The site considered here on ClpS, the bacterial adapter protein of the ATP-dependent Clp protease, posed a problem of mixed chemistry. Acidic side chains lay close to nonpolar ones across its helices and an adjoining loop, so a binder had to cover hydrophobic surface while accommodating charges that are costly to remove from water. The binder was a nanobody, varied in rounds of one or two swaps, and each variant was compared with the parent sequence, meaning the best design up to that point. All structures and outcomes were computed, by modelling and comparing complexes, and none was measured.

The target sequence was: MSKEQTGRESGIGLAERKHLSPPRKYGVFLLNDDYTTMDFVVGVLTEIFLLAEEKAHAIMLLVHHEGKGLCGVYSRDVAQSKQQKVLDRARQEGHPLQCILEEM

The starting nanobody was: EVQLVESGGGLVQPGGSLRLSCAASGFFFRFTWMHWVRQAPGKGLEWIGRIDNDGDTKYAPSLKSLVTISRDNSKNTLYLQMNSLRAEDTATYYCVRQIFRLRGGDYFHWGQGTTVTVSS

Predicted starting complex, target first:
């Protein structure tokens, strides 16, 4: 009937294995700066990263003391989405907060 | 835009009670420290007290038994309950947000104030 379907089944196994490779994981980090408020950092950690308030405060203190803090580890697409949400919210509220991704 | 809008002021008789409100918007209210400050006509500023993000309060010693600061985080509203009011409590009352920056120094954002007059 269709060589395309038959050829797809016999040849696609290898290509499908490539597409099924485990996704790379990315950490989402917030970086320190002179102007962003601590309440804003805790707010984004609780609302965007869904962290408990106690953990959000601890991470905010890491940003303050260590220069950056890990918000969570995700697949690339999810990490990029979280990063964009943070940056959009920061611009909307007038904060220079930076948010970077690092492959884990 | 950050806003702090006080309300509930007015004329009250000595011995009466009054509750002031401060509606907050434009920031994560539940994670902030909030203060009440007042200024009597022709006088300096007098700190009344503060409430932190966990609901813990601190008051000026002279006012501790006369006032109560509370917050309703579901309504983004700060409250000041005042009891046993006297003429010396006549003042403009300000809601004040204490802002902690990640690295820079702290600063304060003031509401416009609401006026309380205690008079017979």
């Amino acid at each position: 009937m269709s060589k395309e379907q038959t050829g797809r089944e016999s040849g696609i196994g290898l290509a499908e294995r490539k597409h099924l490779s485990p996704p790379r994981k990315y950490g989402v980090f917030l970086l320190n700066d002179d102007y962003t408020t601590m309440d804003f950092v805790v707010g984004v950690l609780t609302e965007i990263f869904l962290l408990a308030e106690e953990k959000a405060h601890a991470i905010m203190l890491l940003v303050h003391h260590e220069g950056k803090g890990l918000c969570g580890v995700y697949s690339r697409d999810v990490a990029q989405s979280k990063q964009q949400k943070v940056l959009d919210r920061a611009r909307q509220e007038g904060h220079p907060l930076q948010c970077i991704l690092e492959e884990m | 835009e950050v806003q702090l809008v006080e309300s509930g002021g007015g004329l009250v008789q000595p011995g009466g009670s009054l509750r002031l409100s401060c509606a907050a918007s434009g920031f994560f209210f539940r994670f902030t420290w909030m203060h009440w400050v007042r200024q009597a006509p022709g006088k300096g500023l007098e700190w009344i007290g503060r409430i932190d993000n966990d609901g813990d309060t601190k008051y000026a010693p002279s006012l501790k038994s006369l006032v109560t600061i509370s917050r309703d985080n579901s309504k983004n509203t700060l409250y000041l309950q005042m009891n046993s009011l006297r003429a010396e409590d006549t003042a403009t009352y300000y809601c004040v947000r204490q802002i902690f920056r990640l690295r820079g120094g702290d600063y304060f954002h003031w509401g416009q104030g609401t006026t309380v007059t205690v008079s017979s």

Residues were numbered sequentially along each chain, without an antibody numbering scheme. Two of the nanobody's binding loops formed the starting interface. CDR1 lay against the target's helices, chiefly through Phe28, Arg30 and Phe31, while CDR3 followed the target from Asn32 to Asp39, with backbone hydrogen bonds from binder residues Phe100, Leu102 and Arg103.

The first round changed binder arginine 30 to tyrosine and phenylalanine 100 to tyrosine. Arg30 had formed a salt bridge with target Glu53, while Phe100 had rested on target Met38 and hydrogen-bonded to its backbone. The pair was predicted to be severely damaging. The variant could not be placed reliably on the target, and the loss could not be assigned to either swap alone.

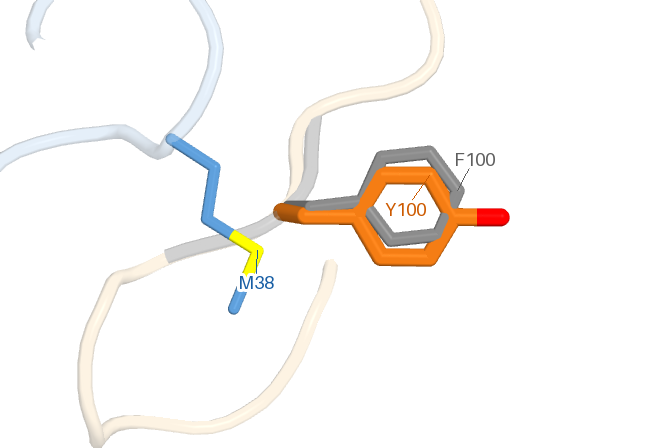
Phenylalanine 100 to tyrosine beside target Met38, with the old side chain in gray, the new one in orange and the target in blue. The close-ups each come from a single predicted structure, whose polar contacts are dashed; the text goes by what most predictions agree on, which may be fewer bonds.

The second round changed only arginine 30 to serine, at the position that paired with target Glu53. This was predicted to destabilize the complex. No dependable binding geometry emerged, but a short, neutral serine cannot form a salt bridge, which offered a plausible explanation.

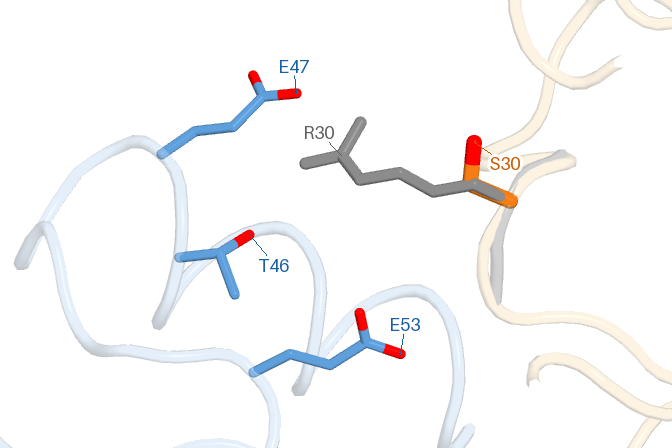
Arginine 30 to serine, with target Thr46, Glu47 and Glu53.

In CDR3, the third round swapped leucine 102 to phenylalanine. The leucine had nestled among target Asn32, Thr36, Val41 and Val63, with its backbone hydrogen-bonded to Thr36 and His64. A large predicted loss followed. The new contacts remained uncertain, although a rigid aromatic ring may have been too bulky for a recess that accommodated a branched aliphatic chain.

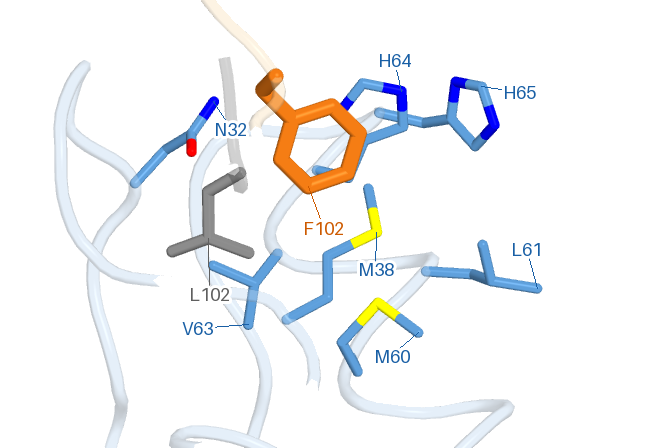
Leucine 102 to phenylalanine, overlaid on the parent pose, with target Asn32, Met38, Met60, Leu61, Val63, His64 and His65.

The fourth round changed aspartate 106 to serine, at a CDR3 position with no persistent target contact. The swap was predicted to be advantageous and entered the parent sequence. Serine made no lasting contact either, but CDR1 shifted: Arg30 reached target Glu54, and Phe28 exchanged target Phe40, Glu47 and Arg89 for Val42 and Glu53. Removing a negative charge may have eased repulsion from the acidic site, though no direct contact explained the gain.

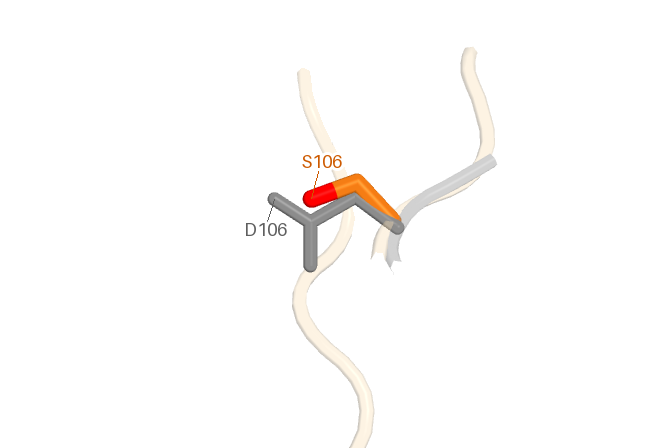
Aspartate 106 to serine, with no target residue near enough to be drawn.

Binder Thr32, which only grazed target Asp39, was the subject of the fifth round, threonine 32 to tyrosine. This was predicted to destabilize the complex strongly. The model gave no trustworthy arrangement of the two chains; one possibility was that this part of CDR1 had little room for a ring.

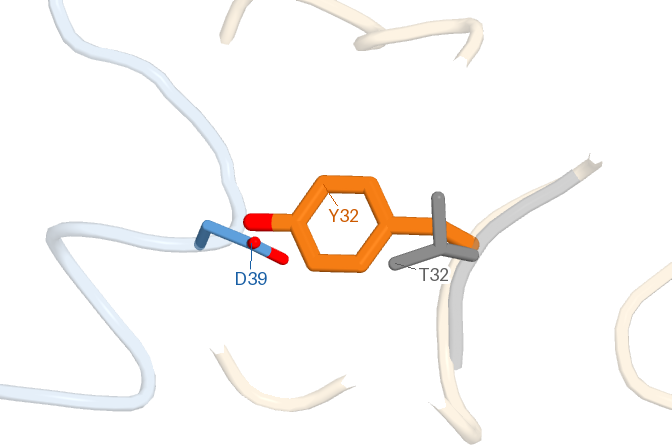
Threonine 32 to tyrosine, overlaid on the parent pose, with target Asp39.

The sixth round changed phenylalanine 27 to histidine, at another CDR1 position in marginal contact with target Asp39. The result was a predicted loss. Histidine brushed target Asp39 and Glu47, binder Phe28 and Phe31 gained contacts with target Asp39 and Val42 respectively, and Arg30 stopped packing against target Glu54. The nonpolar ring may therefore have helped to position its neighbors in the loop.

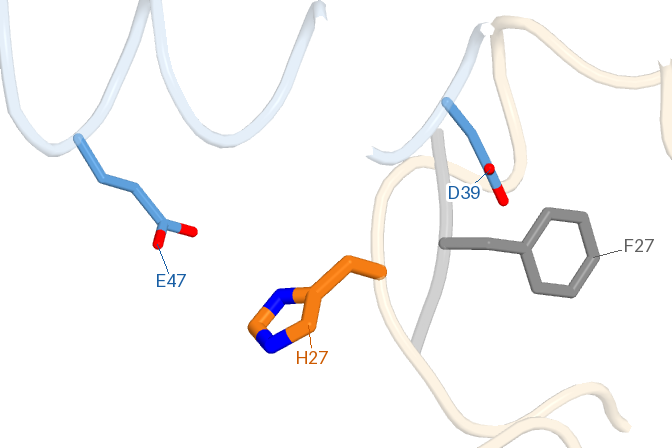
Phenylalanine 27 to histidine, with target Asp39 and Glu47.

In the seventh round the swap was glycine 105 to glutamate, where CDR3 had no consistent contact with the target. It was predicted to stabilize the complex and was carried forward alongside Ser106. The glutamate found no steady partner, yet binder Arg101 gained packing against target Asp34 and Tyr35, and Leu102 against target Asp33, while Arg103 lost a backbone hydrogen bond to target Asn32. Replacing a flexible glycine may have steadied the loop. Because this swap added a negative charge, it also argued against net charge as the whole explanation at position 106.

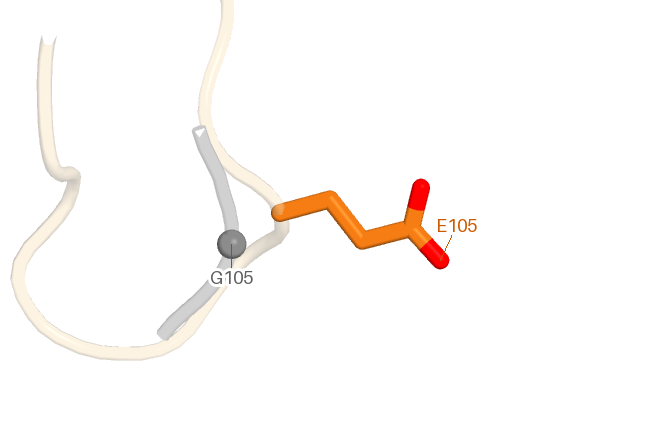
Glycine 105 to glutamate, with no target residue near enough to be drawn.

The eighth round changed arginine 30 to histidine. In the parent sequence, this arginine now formed salt bridges with both Glu53 and Glu54 of the target. The predicted loss was large. Histidine held no stable contact, presumably because it was too short and, being mostly neutral, a poor partner for carboxylates. Together with the serine variant, this suggested a need for both reach and positive charge.

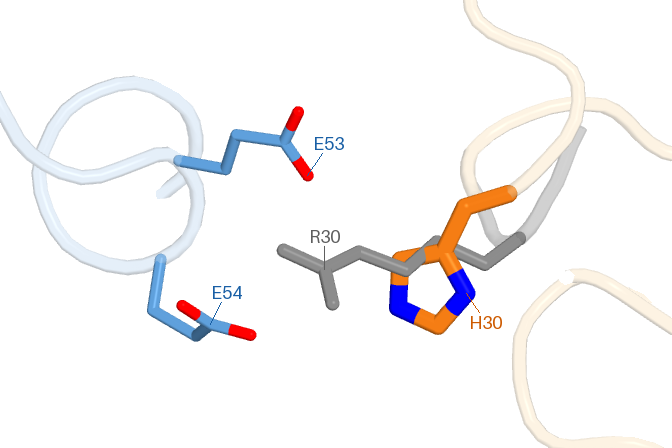
Arginine 30 to histidine, with target Glu53 and Glu54.

Both loops were altered in the ninth round, by phenylalanine 31 to serine and arginine 103 to serine. Phe31 had lain against target Glu53 and His57. Arg103 had covered target Asn32, Asp33 and Asp34, with a backbone hydrogen bond to Asp33 and a salt bridge to Asp34. The combination was predicted to be highly damaging, and its binding mode was unresolved. Lost aromatic packing, lost charge pairing or both could have been responsible.

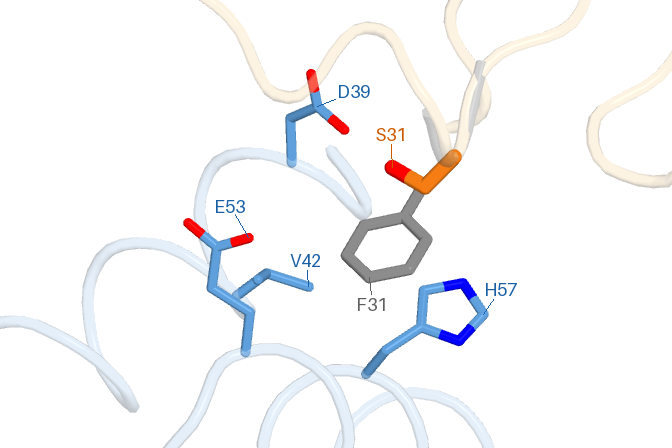
Phenylalanine 31 to serine, overlaid on the parent pose, with target Asp39, Val42, Glu53 and His57.

The tenth round swapped binder threonine 32 to histidine, again at the light contact with target Asp39. The complex was predicted to be greatly destabilized, even though histidine packed against Asp39 more fully than threonine had. That contact did not account for the result. As with tyrosine, a ring here may have disturbed the shape of CDR1.

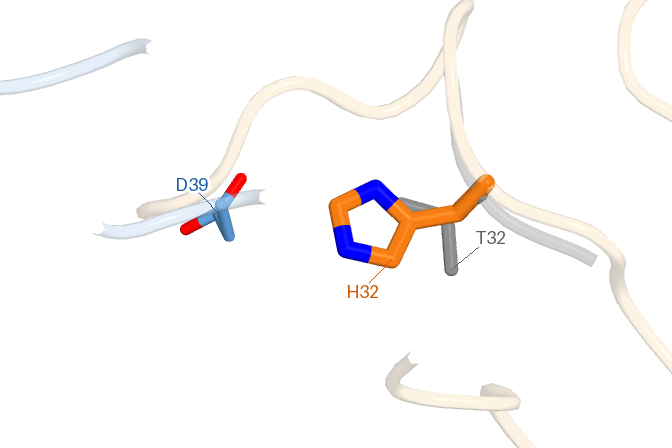
Threonine 32 to histidine, with target Asp39.

Arginine 101 to serine, in the eleventh round, replaced a CDR3 side chain that leaned on target Asp34 and Tyr35. It brought a large predicted loss. Serine only skimmed target Asp34, Thr36, Thr37 and Met38. In CDR1, Phe28 moved from target Val42 and Glu53 to Phe40, Phe31 picked up target Asp39 and Val42, and Arg30 lost its salt bridge to target Glu54. The cost may thus have come from a wider shift in how the nanobody sat, and did not establish that arginine itself was required.

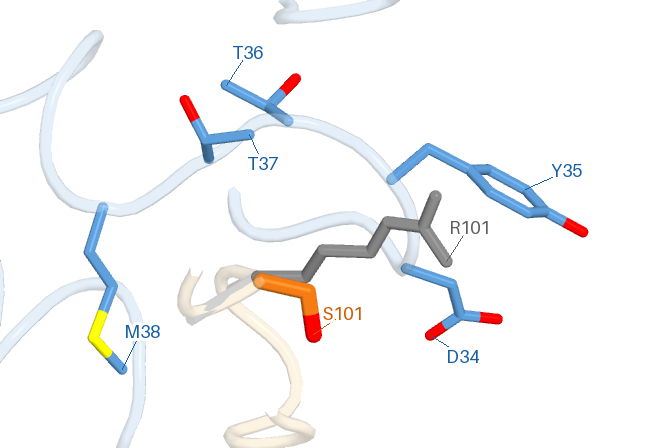
Arginine 101 to serine, with target Asp34, Tyr35, Thr36, Thr37 and Met38.

The twelfth round changed tyrosine 107 to serine, removing a CDR3 ring that touched target Thr37. This was predicted to be tolerated, with essentially no change, and the parent sequence was retained. Serine made no regular contact, and binder Arg101 no longer packed against target Asp34, so both lost contacts appeared to contribute little.

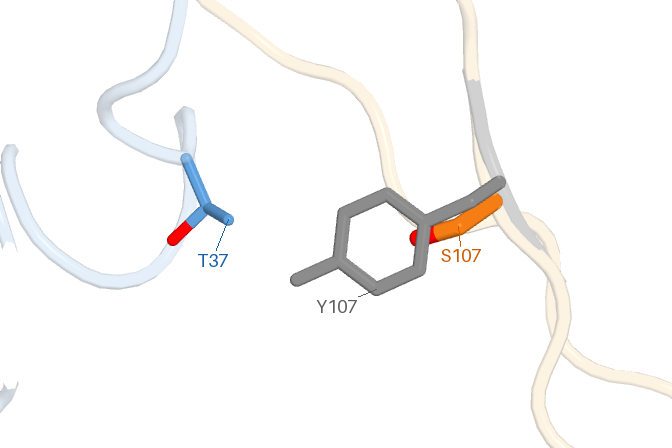
Tyrosine 107 to serine, with target Thr37.

The thirteenth round changed binder threonine 32 to alanine, where the threonine still grazed target Asp39. The swap was predicted to be damaging, though less so than either ring. Alanine had no sustained contact with the target. Since larger and smaller residues both fared worse, threonine's compact, branched shape or its hydroxyl probably suited the local structure.

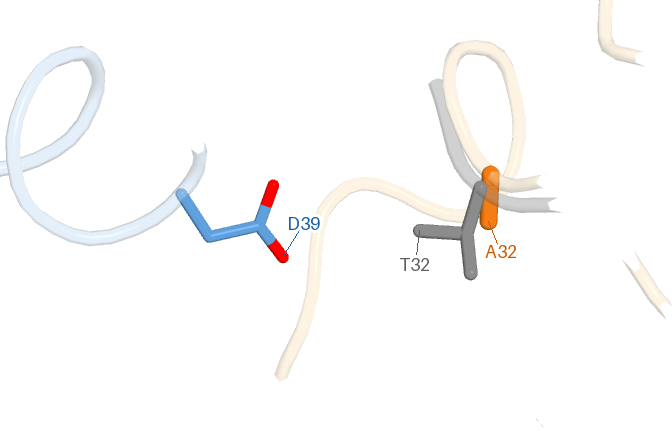
Threonine 32 to alanine, with target Asp39.

The fourteenth round combined arginine 101 to alanine with tyrosine 107 to serine. The arginine had contacted target Asp34 and Tyr35, and the tyrosine target Thr37. The pair was predicted to be roughly neutral and was not carried forward. Ala101 still packed against target Tyr35, whereas Ser107 had no steady partner. At least alongside Ser107, then, position 101 did not need a positive charge. Keeping the Tyr35 contact may have distinguished alanine from the more polar serine tried there earlier.

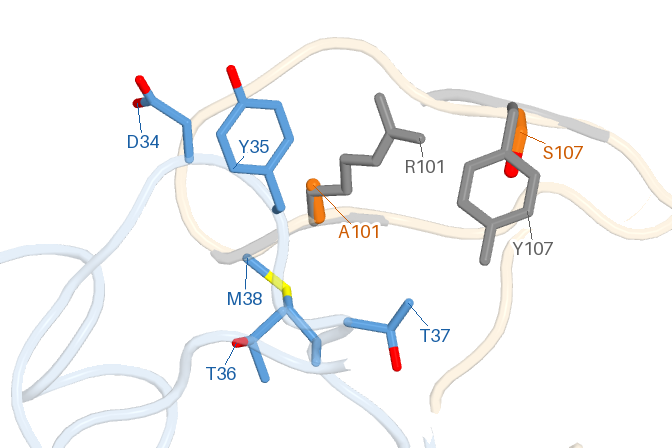
Arginine 101 to alanine and tyrosine 107 to serine, with target Asp34, Tyr35, Thr36, Thr37 and Met38.

In the fifteenth round, phenylalanine 27 to serine removed the CDR1 ring at the fringe of target Asp39. A severe loss was predicted, and serine kept no contact of its own. So faint an original contact could hardly explain this. A structural role for Phe27 would fit both substitutions, since histidine, which preserved a ring, cost less than serine.

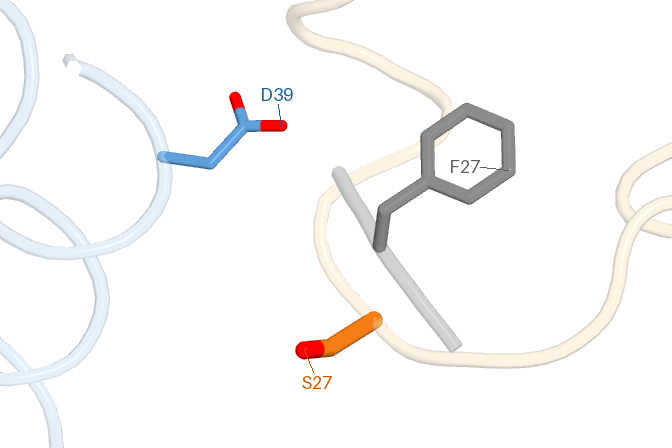
Phenylalanine 27 to serine, with target Asp39.

The sixteenth round paired arginine 97 to tyrosine with tyrosine 107 to serine. Binder Arg97 had formed a salt bridge with target Asp39, and Tyr107 had rested on target Thr37. Together the swaps gave a predicted gain, and both were kept. Tyr97 touched Asp39 only lightly, Ser107 had no persistent contact, and binder Arg101 lost its packing against target Asp34. Because Ser107 alone had been neutral, the gain probably depended on Tyr97, by itself or in combination. The contacts did not reveal why giving up a salt bridge was favorable.

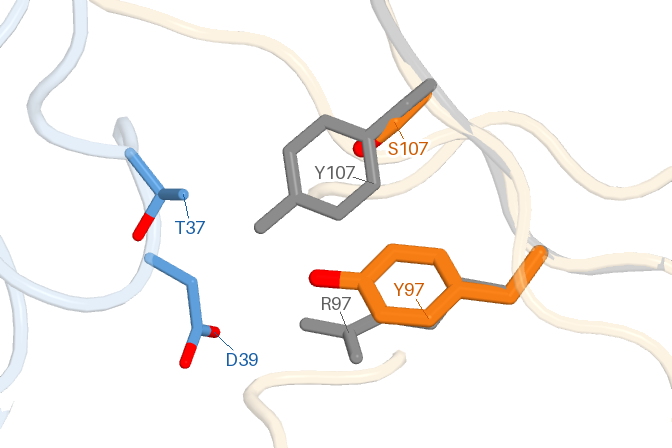
Arginine 97 to tyrosine and tyrosine 107 to serine, with target Thr37 and Asp39.

This variant, carrying Tyr97, Glu105, Ser106 and Ser107, was the best of the series. It was predicted to be far more favorable than the starting nanobody, and its interface was modelled with confidence.

Its sequence was: EVQLVESGGGLVQPGGSLRLSCAASGFFFRFTWMHWVRQAPGKGLEWIGRIDNDGDTKYAPSLKSLVTISRDNSKNTLYLQMNSLRAEDTATYYCVYQIFRLRGESSFHWGQGTTVTVSS

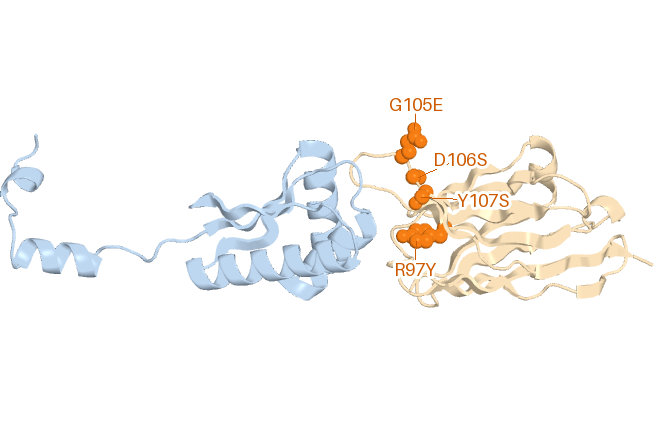
The whole final complex, with the target in pale blue, the binder in pale orange and the side chains that differ from the start as orange spheres.

Overall, the predictions favored a binder whose CDR3 followed the target's backbone, with binder residues 100, 102, 103 and 104 hydrogen-bonded to target Met38, Thr36, Asp33 and Asp34 respectively. Leucine was preferred over phenylalanine at position 102, among target Val41, Met60 and Val63. Position 101 appeared to need packing against target Tyr35, which arginine supplied, as did alanine alongside Ser107. Phe100 on target Met38 and Arg103 paired with target Asp34 also carried the modelled interface, although neither was changed in isolation.

In CDR1, the predictions favored a long, positive arginine at position 30 for target Glu53 and Glu54, with phenylalanine at 27 and threonine at 32 as likely supports. The rings of Phe28 and Phe31 covered the helical surface around target Val42 and Glu53, though their individual importance was untested. The changes to avoid were shorter, neutral residues at binder position 30, polar replacements at 27, rings or alanine at 32, serine at 101 and added aromatic bulk at 102. The favored substitutions lay on the flanks of CDR3, at positions 97 and 105 to 107, where the new side chains themselves had little or no contact with the target.